# Substitutions in a minibinder against a Desulfovibrio glutamine amidotransferase

The target was a glutamine amidotransferase from Desulfovibrio, possibly a single domain of it.

Target sequence: MLPNTGESCPEAQSMGVNALVLSGGDDIGATPLRDASEIVLLRWTASRDLPVLGVCRGLQMLQHYFGGGLDRLDPERHVRARHPLGWMDRKKEMERREINSYHQLGLLPDTLVPELETLALCPEDGSVKVLRARHLPWLGIIWHPEREAVPHPEDLKLFRRHSVLRRAPEVAPAAA

Starting minibinder: QEPSPFARFARAYAEELREARERGISVLVVLSVNADDDDYAAAIEDVDREFSRDDVPFLAFRVP

Folding the sequences together gives this model.
């Protein structure tokens, strides 16, 4: 366990940490020590171009990092619910699946900071369910993969191909 | 007592995180532990045992 005294980055670096997962938790603002530590860790990962996965609250923290606000969504639609995932990419549209939902705060696309882009929406209200950073290897998902009875194959695929479990492709050194 | 939603992430993906470490990927996981003062030591011990078994580094925050 790393110390949470504001010195997490030197310890993470000394341990060879090269990727970050921001898990779920209480709303931003309710846990100021965690909020501050995550901002410092995100700045560190950005400076080193390290991959980040934000899960639920962690997605919201990616938005917050760039100075963006959040939207309060209908709790009857988004708290203790399930609904389909609506990918923006038409090639993934046929891979529609049901995701869990345990959040009241979220994002409408118009609220999203310009540094982030929407990859998937809730079809019923257009709220953001998947986002990525345009210029950093950061991915946010609003559902909880850990609340499924078993790890969903599409979640594992997402993490392995596009996020923190991604092995860099084998590349010959670039010639000048 | 039910583990926090985050402890379920650790359990569900511990093998994947361990296998990633064997490939040179070391993922730091940031989490909260929901526990009263009397329960916190036990809750954090459970999380530490799970993460240490698979060599997954983590940063934990207590939530009242």
């Amino acid at each position: 366990m790393l110390p949470n005294t504001g010195e997490s980055c030197p310890e993470a670096q000394s341990m060879g940490v090269n990727a970050l997962v921001l898990s779920g938790g209480d709303d931003i603002g309710a846990t100021p020590l965690r909020d501050a530590s995550e901002i410092v860790l995100l700045r560190w990962t950005a400076s080193r171009d390290l991959p980040v996965l934000g899960v639920c609250r962690g997605l919201q923290m990616l938005q917050h990092y760039f100075g963006g606000g959040l939207d309060r969504l209908d709790p009857e639609r988004h708290v203790r619910a399930r609904h389909p995932l609506g990918w923006m990419d038409r090639k993934k549209e046929m891979e529609r699946r049901e995701i869990n939902s345990y959040h009241q705060l979220g994002l409408l696309p118009d609220t999203l900071v310009p540094e982030l882009e929407t990859l998937a929406l809730c079809p019923e209200d257009g709220s953001v369910k998947v986002l990525r950073a345009r210029h950093l290897p950061w991915l946010g998902i609003i559902w909880h993969p850990e609340r499924e009875a078993v790890p969903h194959p599409e979640d594992l695929k997402l993490f392995r191909r596009h996020s923190v479990l991604r092995r860099a492709p084998e590349v010959a050194p670039a010639a000048a | 007592q039910e583990p926090s939603p985050f402890a379920r992430f650790a359990r569900a993906y511990a093998e994947e995180l361990r296998e990633a470490r064997e490939r040179g990927i070391s993922v730091l996981v940031v989490l909260s532990v929901n526990a009263d003062d009397d329960d916190y030591a036990a809750a954090i011990e459970d999380v530490d045992r799970e993460f240490s078994r698979d060599d997954v580094p983590f940063l934990a925050f207590r939530v009242p």

Every structure and every effect on binding described here was predicted by computation, not measured.

## Step 1: Arg23→Ala

Arg23→Ala, in the binder's first helix, was predicted to be neutral. The arginine had hydrogen-bonded to the backbone of target Leu165 and, through its own backbone, to target Arg167. Alanine kept no stable contact. Relief of the repulsion between the arginines may have offset the lost bonds. The starting design remained the parent sequence.

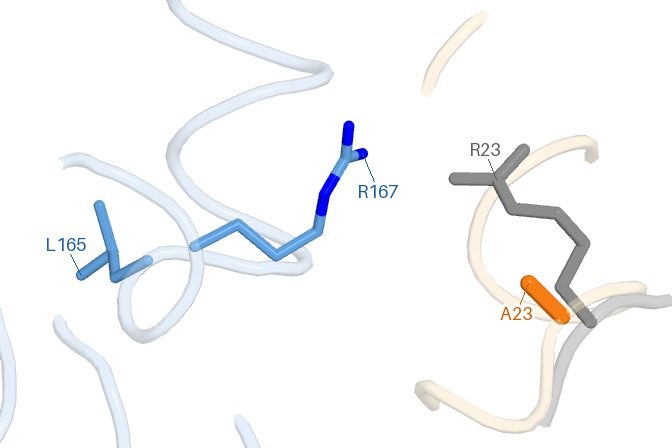
Arg23→Ala beside target Leu165 and Arg167, with the old side chain gray, the new one orange and target residues blue. Dashes in these pictures mark polar contacts in a single prediction; the text follows the consensus of the predictions, so the two can differ.

## Step 2: Val30→Phe

Val30→Phe, in the binder's first strand, underperformed in silico and was dropped. Valine had paired its backbone with target Val21 and Ser23 while resting against Leu22 and Glu38. Phenylalanine paired with target Ala19 and Val21 instead, lay against Ala12, Leu20 and Leu41, and the pose shifted. The ring was probably too large for the valine's site, forcing the strand out of register.

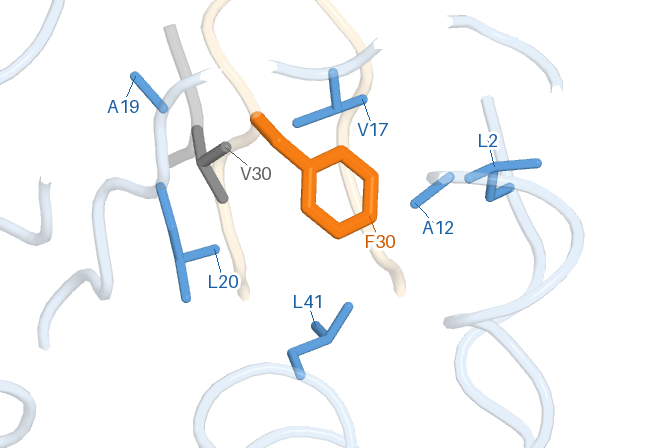
Val30→Phe near target Ala12, Ala19, Leu20 and Leu41, with the old binder laid onto the new pose.

## Step 3: Tyr13→Gln

A predicted loss followed Tyr13→Gln in the first helix, so tyrosine stayed. Its ring had covered target Pro145, Pro151, Leu156 and Phe159, whereas glutamine made only a hydrogen bond to the Leu156 backbone. Binder Phe9 took up part of the vacated surface, but this nonpolar patch apparently suited a ring better than a flexible amide.

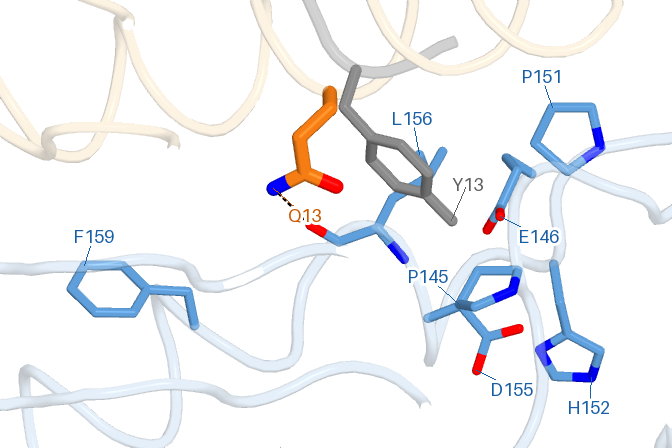
Tyr13→Gln among target Pro145, Pro151, Leu156 and Phe159.

## Step 4: Val29→Leu

Val29→Leu, in the first strand, was about level with the parent sequence by the score and was not kept. Both side chains lay against target Val21, so the extra carbon found no new partner. Farther away, binder Pro57 reached target Met15 and binder Ile44 left target Met1.

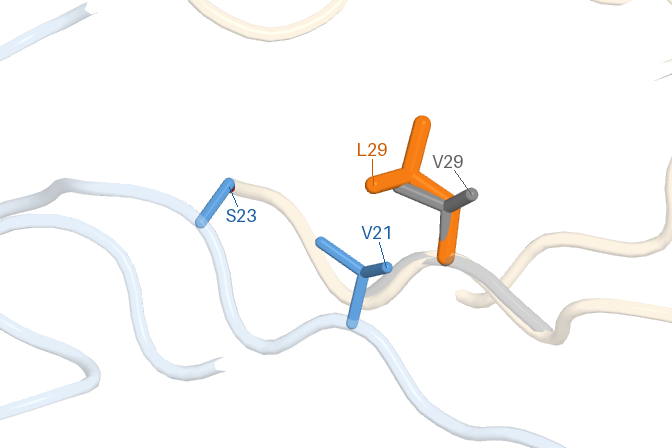
Val29→Leu next to target Val21 and Ser23.

## Step 5: Leu31→Gln and Phe58→Leu

Together, Leu31→Gln in the first strand and Phe58→Leu in the second were predicted to be strongly deleterious, and both were discarded. Leu31 had only grazed target Ser23 and Arg34, and glutamine settled against Ser23. Phe58 had covered target Met1 and paired its backbone with Leu2, but leucine held neither. Binder Leu59 and Ala60 also let go of target Asn4. The second strand's grip on the target's N-terminus had loosened, although this step could not apportion the loss between the substitutions.

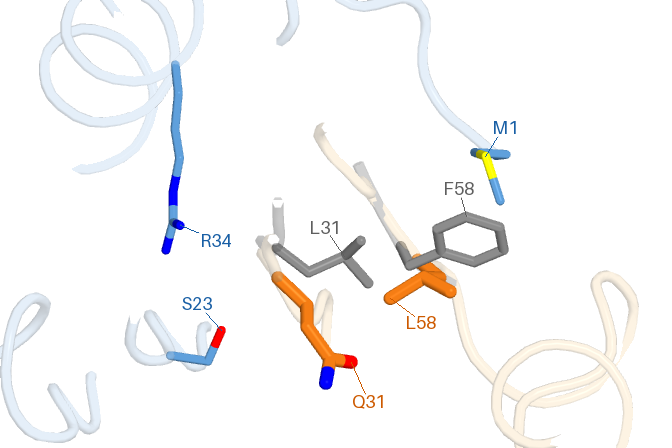
Leu31→Gln and Phe58→Leu with target Met1, Ser23 and Arg34.

## Step 6: Phe61→Tyr

Phe61→Tyr, in the second strand, was inferior by the score and was set aside. Phenylalanine had sat among target Asn4, Leu33, Arg34 and Ser37, while tyrosine met only Leu41. Binder Val27 and Leu28 also lost contact with target Val21 and Leu2, respectively. The original niche may have had no room or bonding partner for the added hydroxyl.

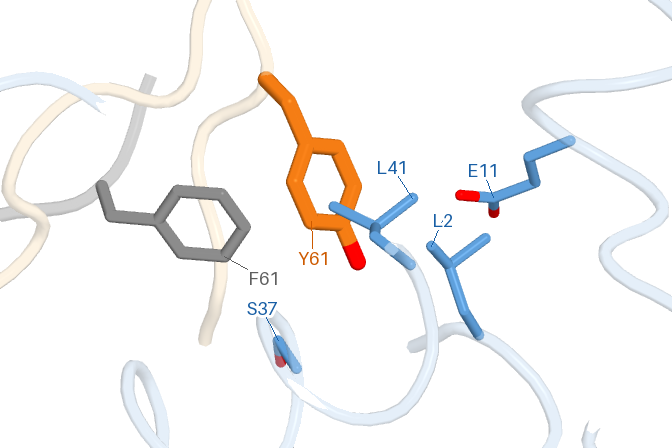
Phe61→Tyr near target Ser37 and Leu41, with the old binder laid onto the new pose.

## Step 7: Tyr13→Phe and Phe61→Gln

The pair Tyr13→Phe and Phe61→Gln gave a predicted loss and was not carried forward. In the helix, Phe13 kept target Pro145, Leu156 and Phe159 but missed Pro151. In the second strand, Gln61 abandoned the niche around target Leu33 and Arg34 and merely brushed Leu41. That departure resembled step 6 and suggested a preference for a nonpolar ring at 61, but neither substitution was tested alone.

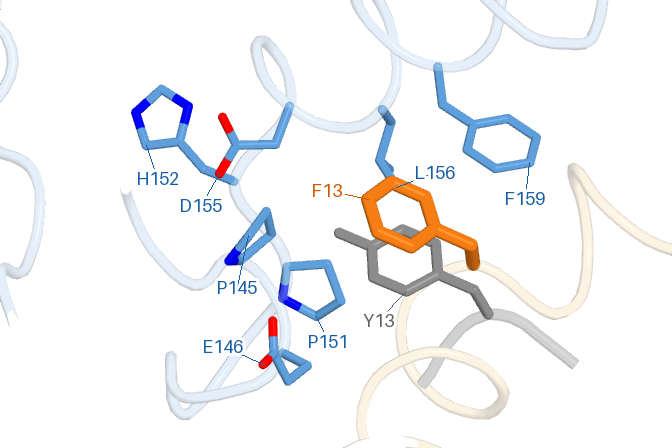
Tyr13→Phe among target Pro145, Pro151, Leu156 and Phe159.

## Step 8: Ile44→Ala

Ile44→Ala, in the second helix, was predicted to be deleterious, and isoleucine was retained. It had leaned on target Met1, which alanine scarcely reached. Binder Tyr40 picked up Met1, but binder Phe58 lost both that residue and its backbone pairing with target Leu2. The isoleucine's bulk probably helped hold the target's N-terminus against the second strand.

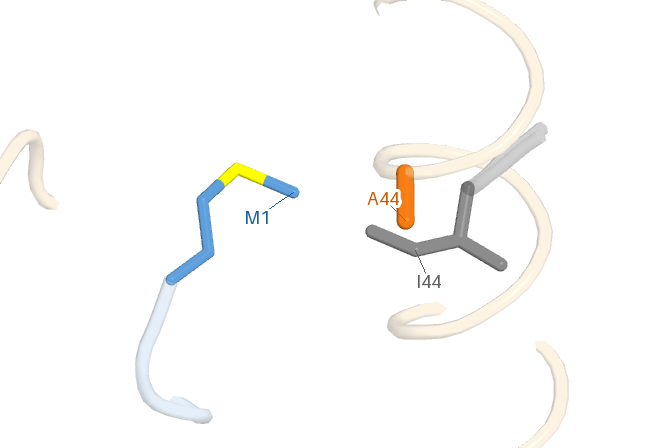
Ile44→Ala beside target Met1, with the old binder laid onto the new pose.

## Step 9: Ala12→Met

Ala12→Met, in the first helix, outperformed the starting design in silico and gave the new parent sequence. Alanine had only skimmed target Pro151, whereas methionine extended across Glu146, Val150 and Pro151. Its long, flexible, nonpolar side chain plausibly filled unused space along this loop region. Binder Glu19 also gained a salt bridge with target Arg160, while binder Phe9 lost target Glu146.

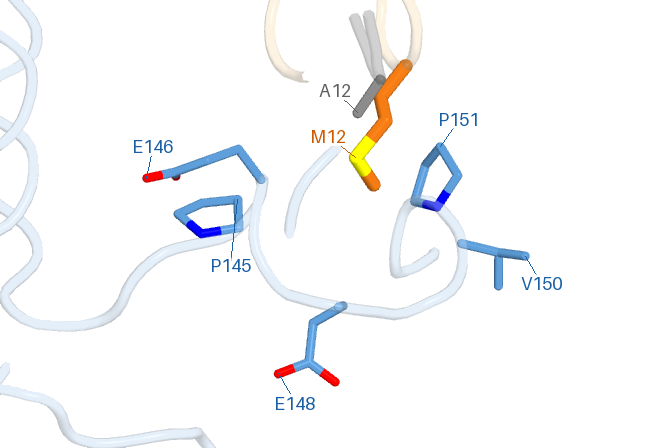
Ala12→Met against target Glu146, Val150 and Pro151.

## Step 10: Glu19→Ala and Ser26→Asp

A large predicted loss came with Glu19→Ala in the first helix and Ser26→Asp in the following loop, and neither was kept. Ala19 could not sustain the salt bridge with target Arg160. Asp26 preserved the serine's backbone bonds to target Asn18 and Ala19. Binder Met12 lost target Val150, and binder Tyr13 left Pro145 and Pro151. Either the missing acid or a new charge beside the paired strands could have been responsible.

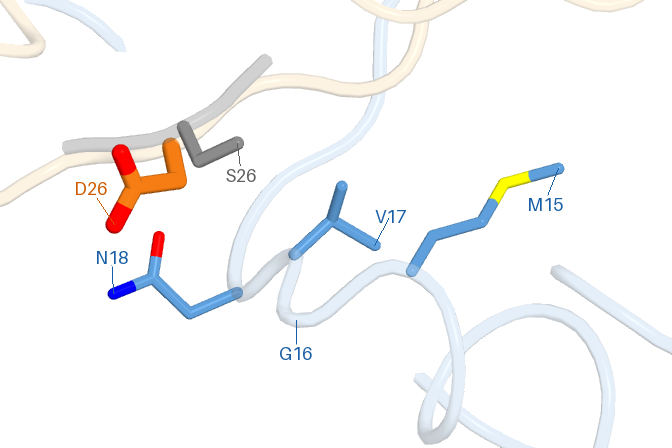
Ser26→Asp near target Met15, Gly16, Val17 and Asn18.

## Step 11: Glu16→Ala and Leu17→Ile

Glu16→Ala with Leu17→Ile, both in the first helix, was predicted to be beneficial, and the pair joined Met12 in the parent sequence. Glu16 had touched target Leu156 and formed a salt bridge with Arg160, while alanine lay against Phe159. Position 17 stayed marginal, trading a light touch on target Leu165 for equally light ones on Phe159 and Ser163.

A small nonpolar residue at 16 may have let the helix sit closer to target Phe159, but the credit belonged to the pair. Binder Met12 and Tyr13 gave up the same contacts as in step 10, so those losses alone explained neither outcome.

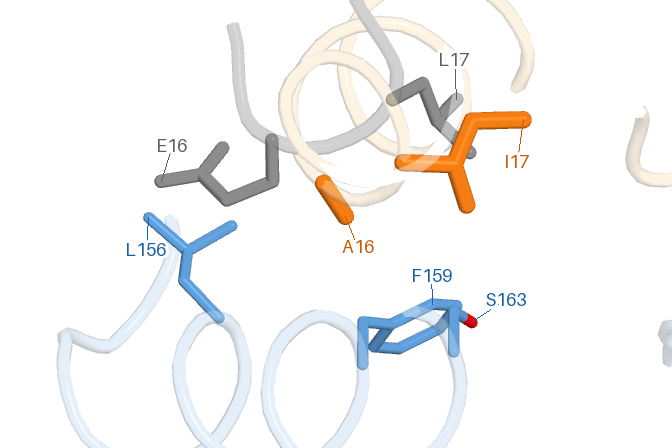
Glu16→Ala and Leu17→Ile facing target Leu156, Phe159 and Ser163, with the old binder laid onto the new pose.

## Step 12: Leu31→Gln

On its own, Leu31→Gln underperformed badly in silico and was rejected. Leucine had been at the fringe of target Ser23 and Arg34, and glutamine only grazed Ser23. Elsewhere, binder Met12 and Tyr13 lost target Glu146, and binder Val63 lost target Asp26. So small a local change suggested an indirect effect, perhaps a polar group disturbing the binder's own packing. This substitution might also have accounted for much of the loss in step 5.

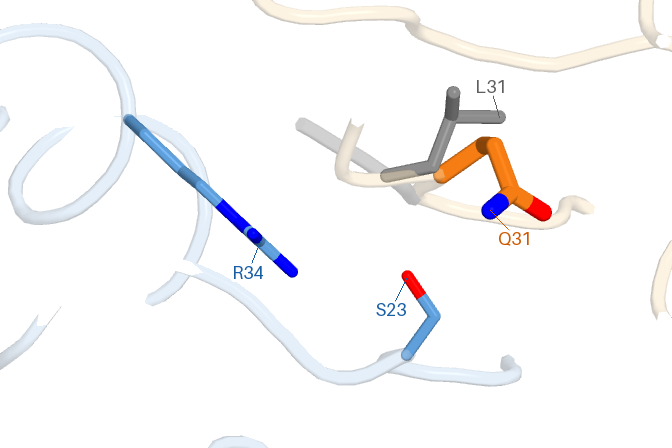
Leu31→Gln near target Ser23 and Arg34.

## Step 13: Glu22→Asp

Glu22→Asp, in the first helix, brought no appreciable predicted change and was not adopted. Neither acid made a lasting contact with the target, so shortening the side chain while keeping its charge presumably mattered little.

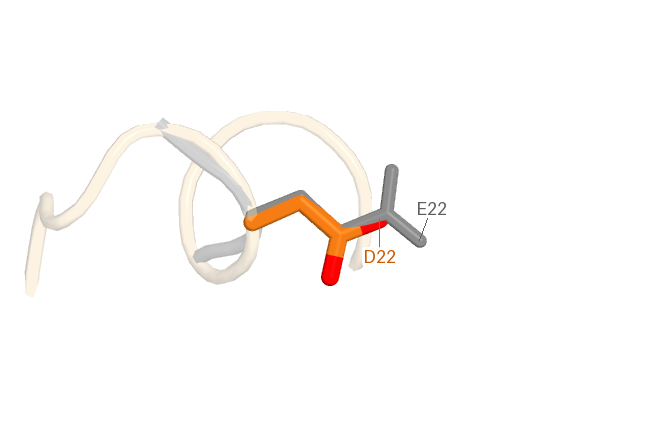
Glu22→Asp, with no target residue close enough to be drawn.

## Step 14: Leu31→Phe

Leu31→Phe was predicted to be neutral, leaving the parent sequence unchanged. Like leucine, phenylalanine only skirted target Ser23 and Arg34. Binder Ser32 added packing against Arg34, and binder Pro64 reached target Thr31. Taken with the glutamine result, this suggested that hydrophobicity mattered more than exact shape at 31.

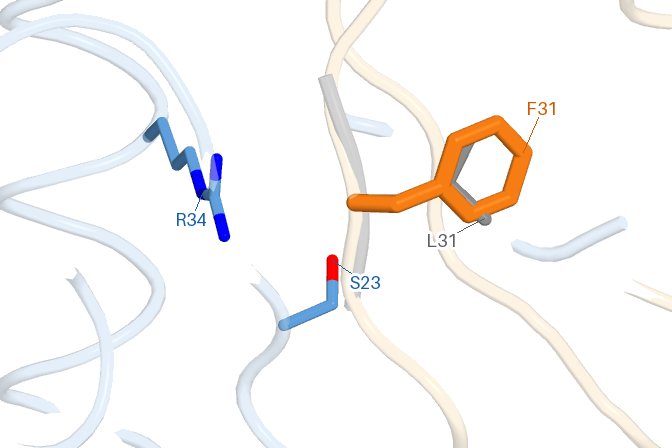
Leu31→Phe near target Ser23 and Arg34.

## Step 15: Arg23→Ala and Ile25→Ala

Arg23→Ala at the end of the first helix and Ile25→Ala in the adjoining loop performed about as well as the parent sequence in silico and were not kept. Both original side chains had rested on target Val164. Ala23 made no persistent contact, and Ala25 just brushed target Asn18. As in step 1, this corner appeared dispensable, although new contacts, such as binder Arg8 bonding to the backbone of target Ala149, may have compensated.

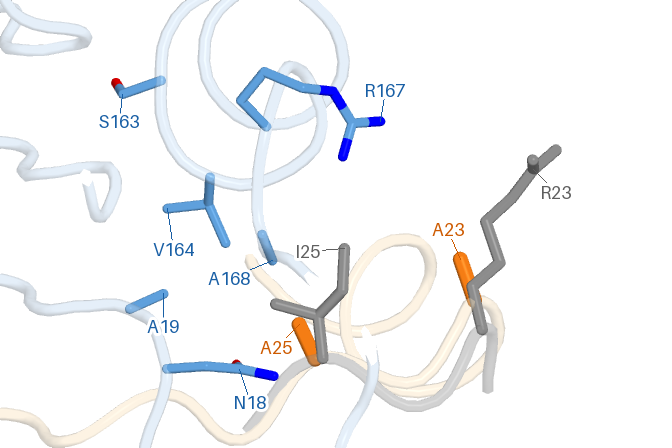
Arg23→Ala and Ile25→Ala near target Asn18, Val164 and Arg167.

## Step 16: Val29→Leu

Applied to the current parent sequence, Val29→Leu was far inferior by the score and was dropped. Leucine pressed on target Val21, which valine now only grazed, but binder Tyr13 lost target Ser23 and both its packing and its hydrogen bond with Glu146. The same substitution had been neutral in step 4, when Tyr13 lay on the Pro145 and Pro151 patch. The ring had since moved toward Val21 and Ser23, where a larger neighbor could plausibly crowd it out.

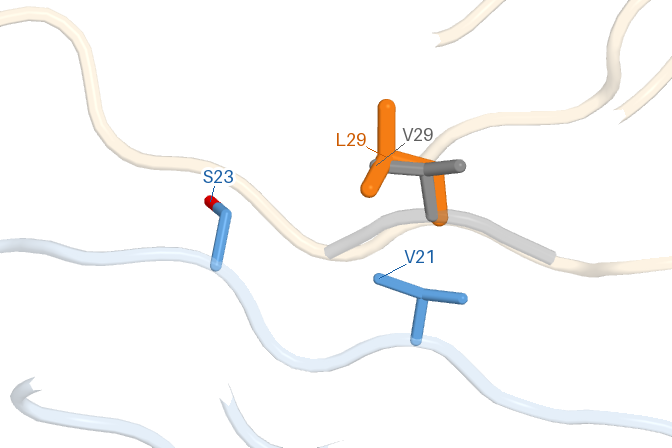
Val29→Leu next to target Val21 and Ser23.

## Step 17: Ser32→Met and Phe58→Val

Ser32→Met in the first strand and Phe58→Val in the second produced a large predicted loss, and both were discarded. Methionine exchanged the serine's hydrogen bond to target Arg34 for packing against Gly25, Asp26, Thr31 and Arg34. Val58, like leucine before it, lost target Met1 and Leu2. Binder Tyr13 was also dislodged from target Val21, Ser23 and its bond to Glu146. The broader contact at 32 did not rescue the design, but neither substitution could be blamed alone.

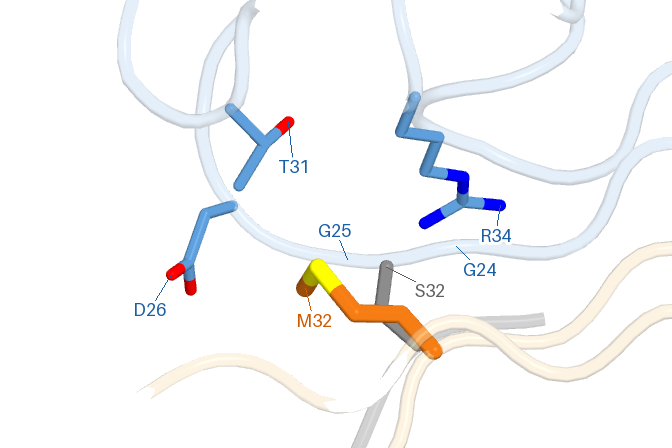
Ser32→Met among target Gly25, Asp26, Thr31 and Arg34.

## The final design

The best design came from step 11 and carried Ala12→Met, Glu16→Ala and Leu17→Ile. It was far superior to the start by the score, with a confidently predicted interface.

Final sequence: QEPSPFARFARMYAEAIREARERGISVLVVLSVNADDDDYAAAIEDVDREFSRDDVPFLAFRVP

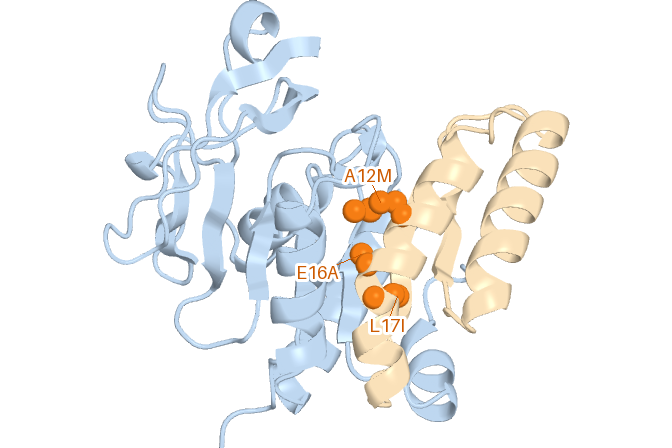
The whole final complex, with the target pale blue, the binder pale orange and side chains that differ from the start as orange spheres.

## What the predictions favored

The predictions favored a binder that paired Ser26, Leu28 and Val30 with the backbone of target Asn18 through Ser23. Compact valines suited binder positions 29 and 30: phenylalanine at 30 shifted the register, and leucine at 29 was tolerated only in the starting design. Position 31 called for a hydrophobic residue, leucine or phenylalanine, despite its slight target contact.

On the first helix, the favored arrangement was a long nonpolar Met12 over target Pro145, Glu146 and Pro151, an aromatic Tyr13 bonded to Glu146, and a small Ala16 against Phe159, introduced together with Ile17. Binder positions 22, 23 and 25 tolerated the substitutions tried.

The target's N-terminus appeared to want bulky hydrophobic cover, with binder Ile44 and Phe58 on Met1 and an unmodified Phe61 between target Asn4, Leu33, Arg34 and Ser37. The predictions argued against glutamine at binder positions 13 and 31, tyrosine at 61 and alanine at 44. They also disfavored shrinking Phe58 or replacing Glu19, Ser26 or Ser32, though only on the evidence of paired substitutions.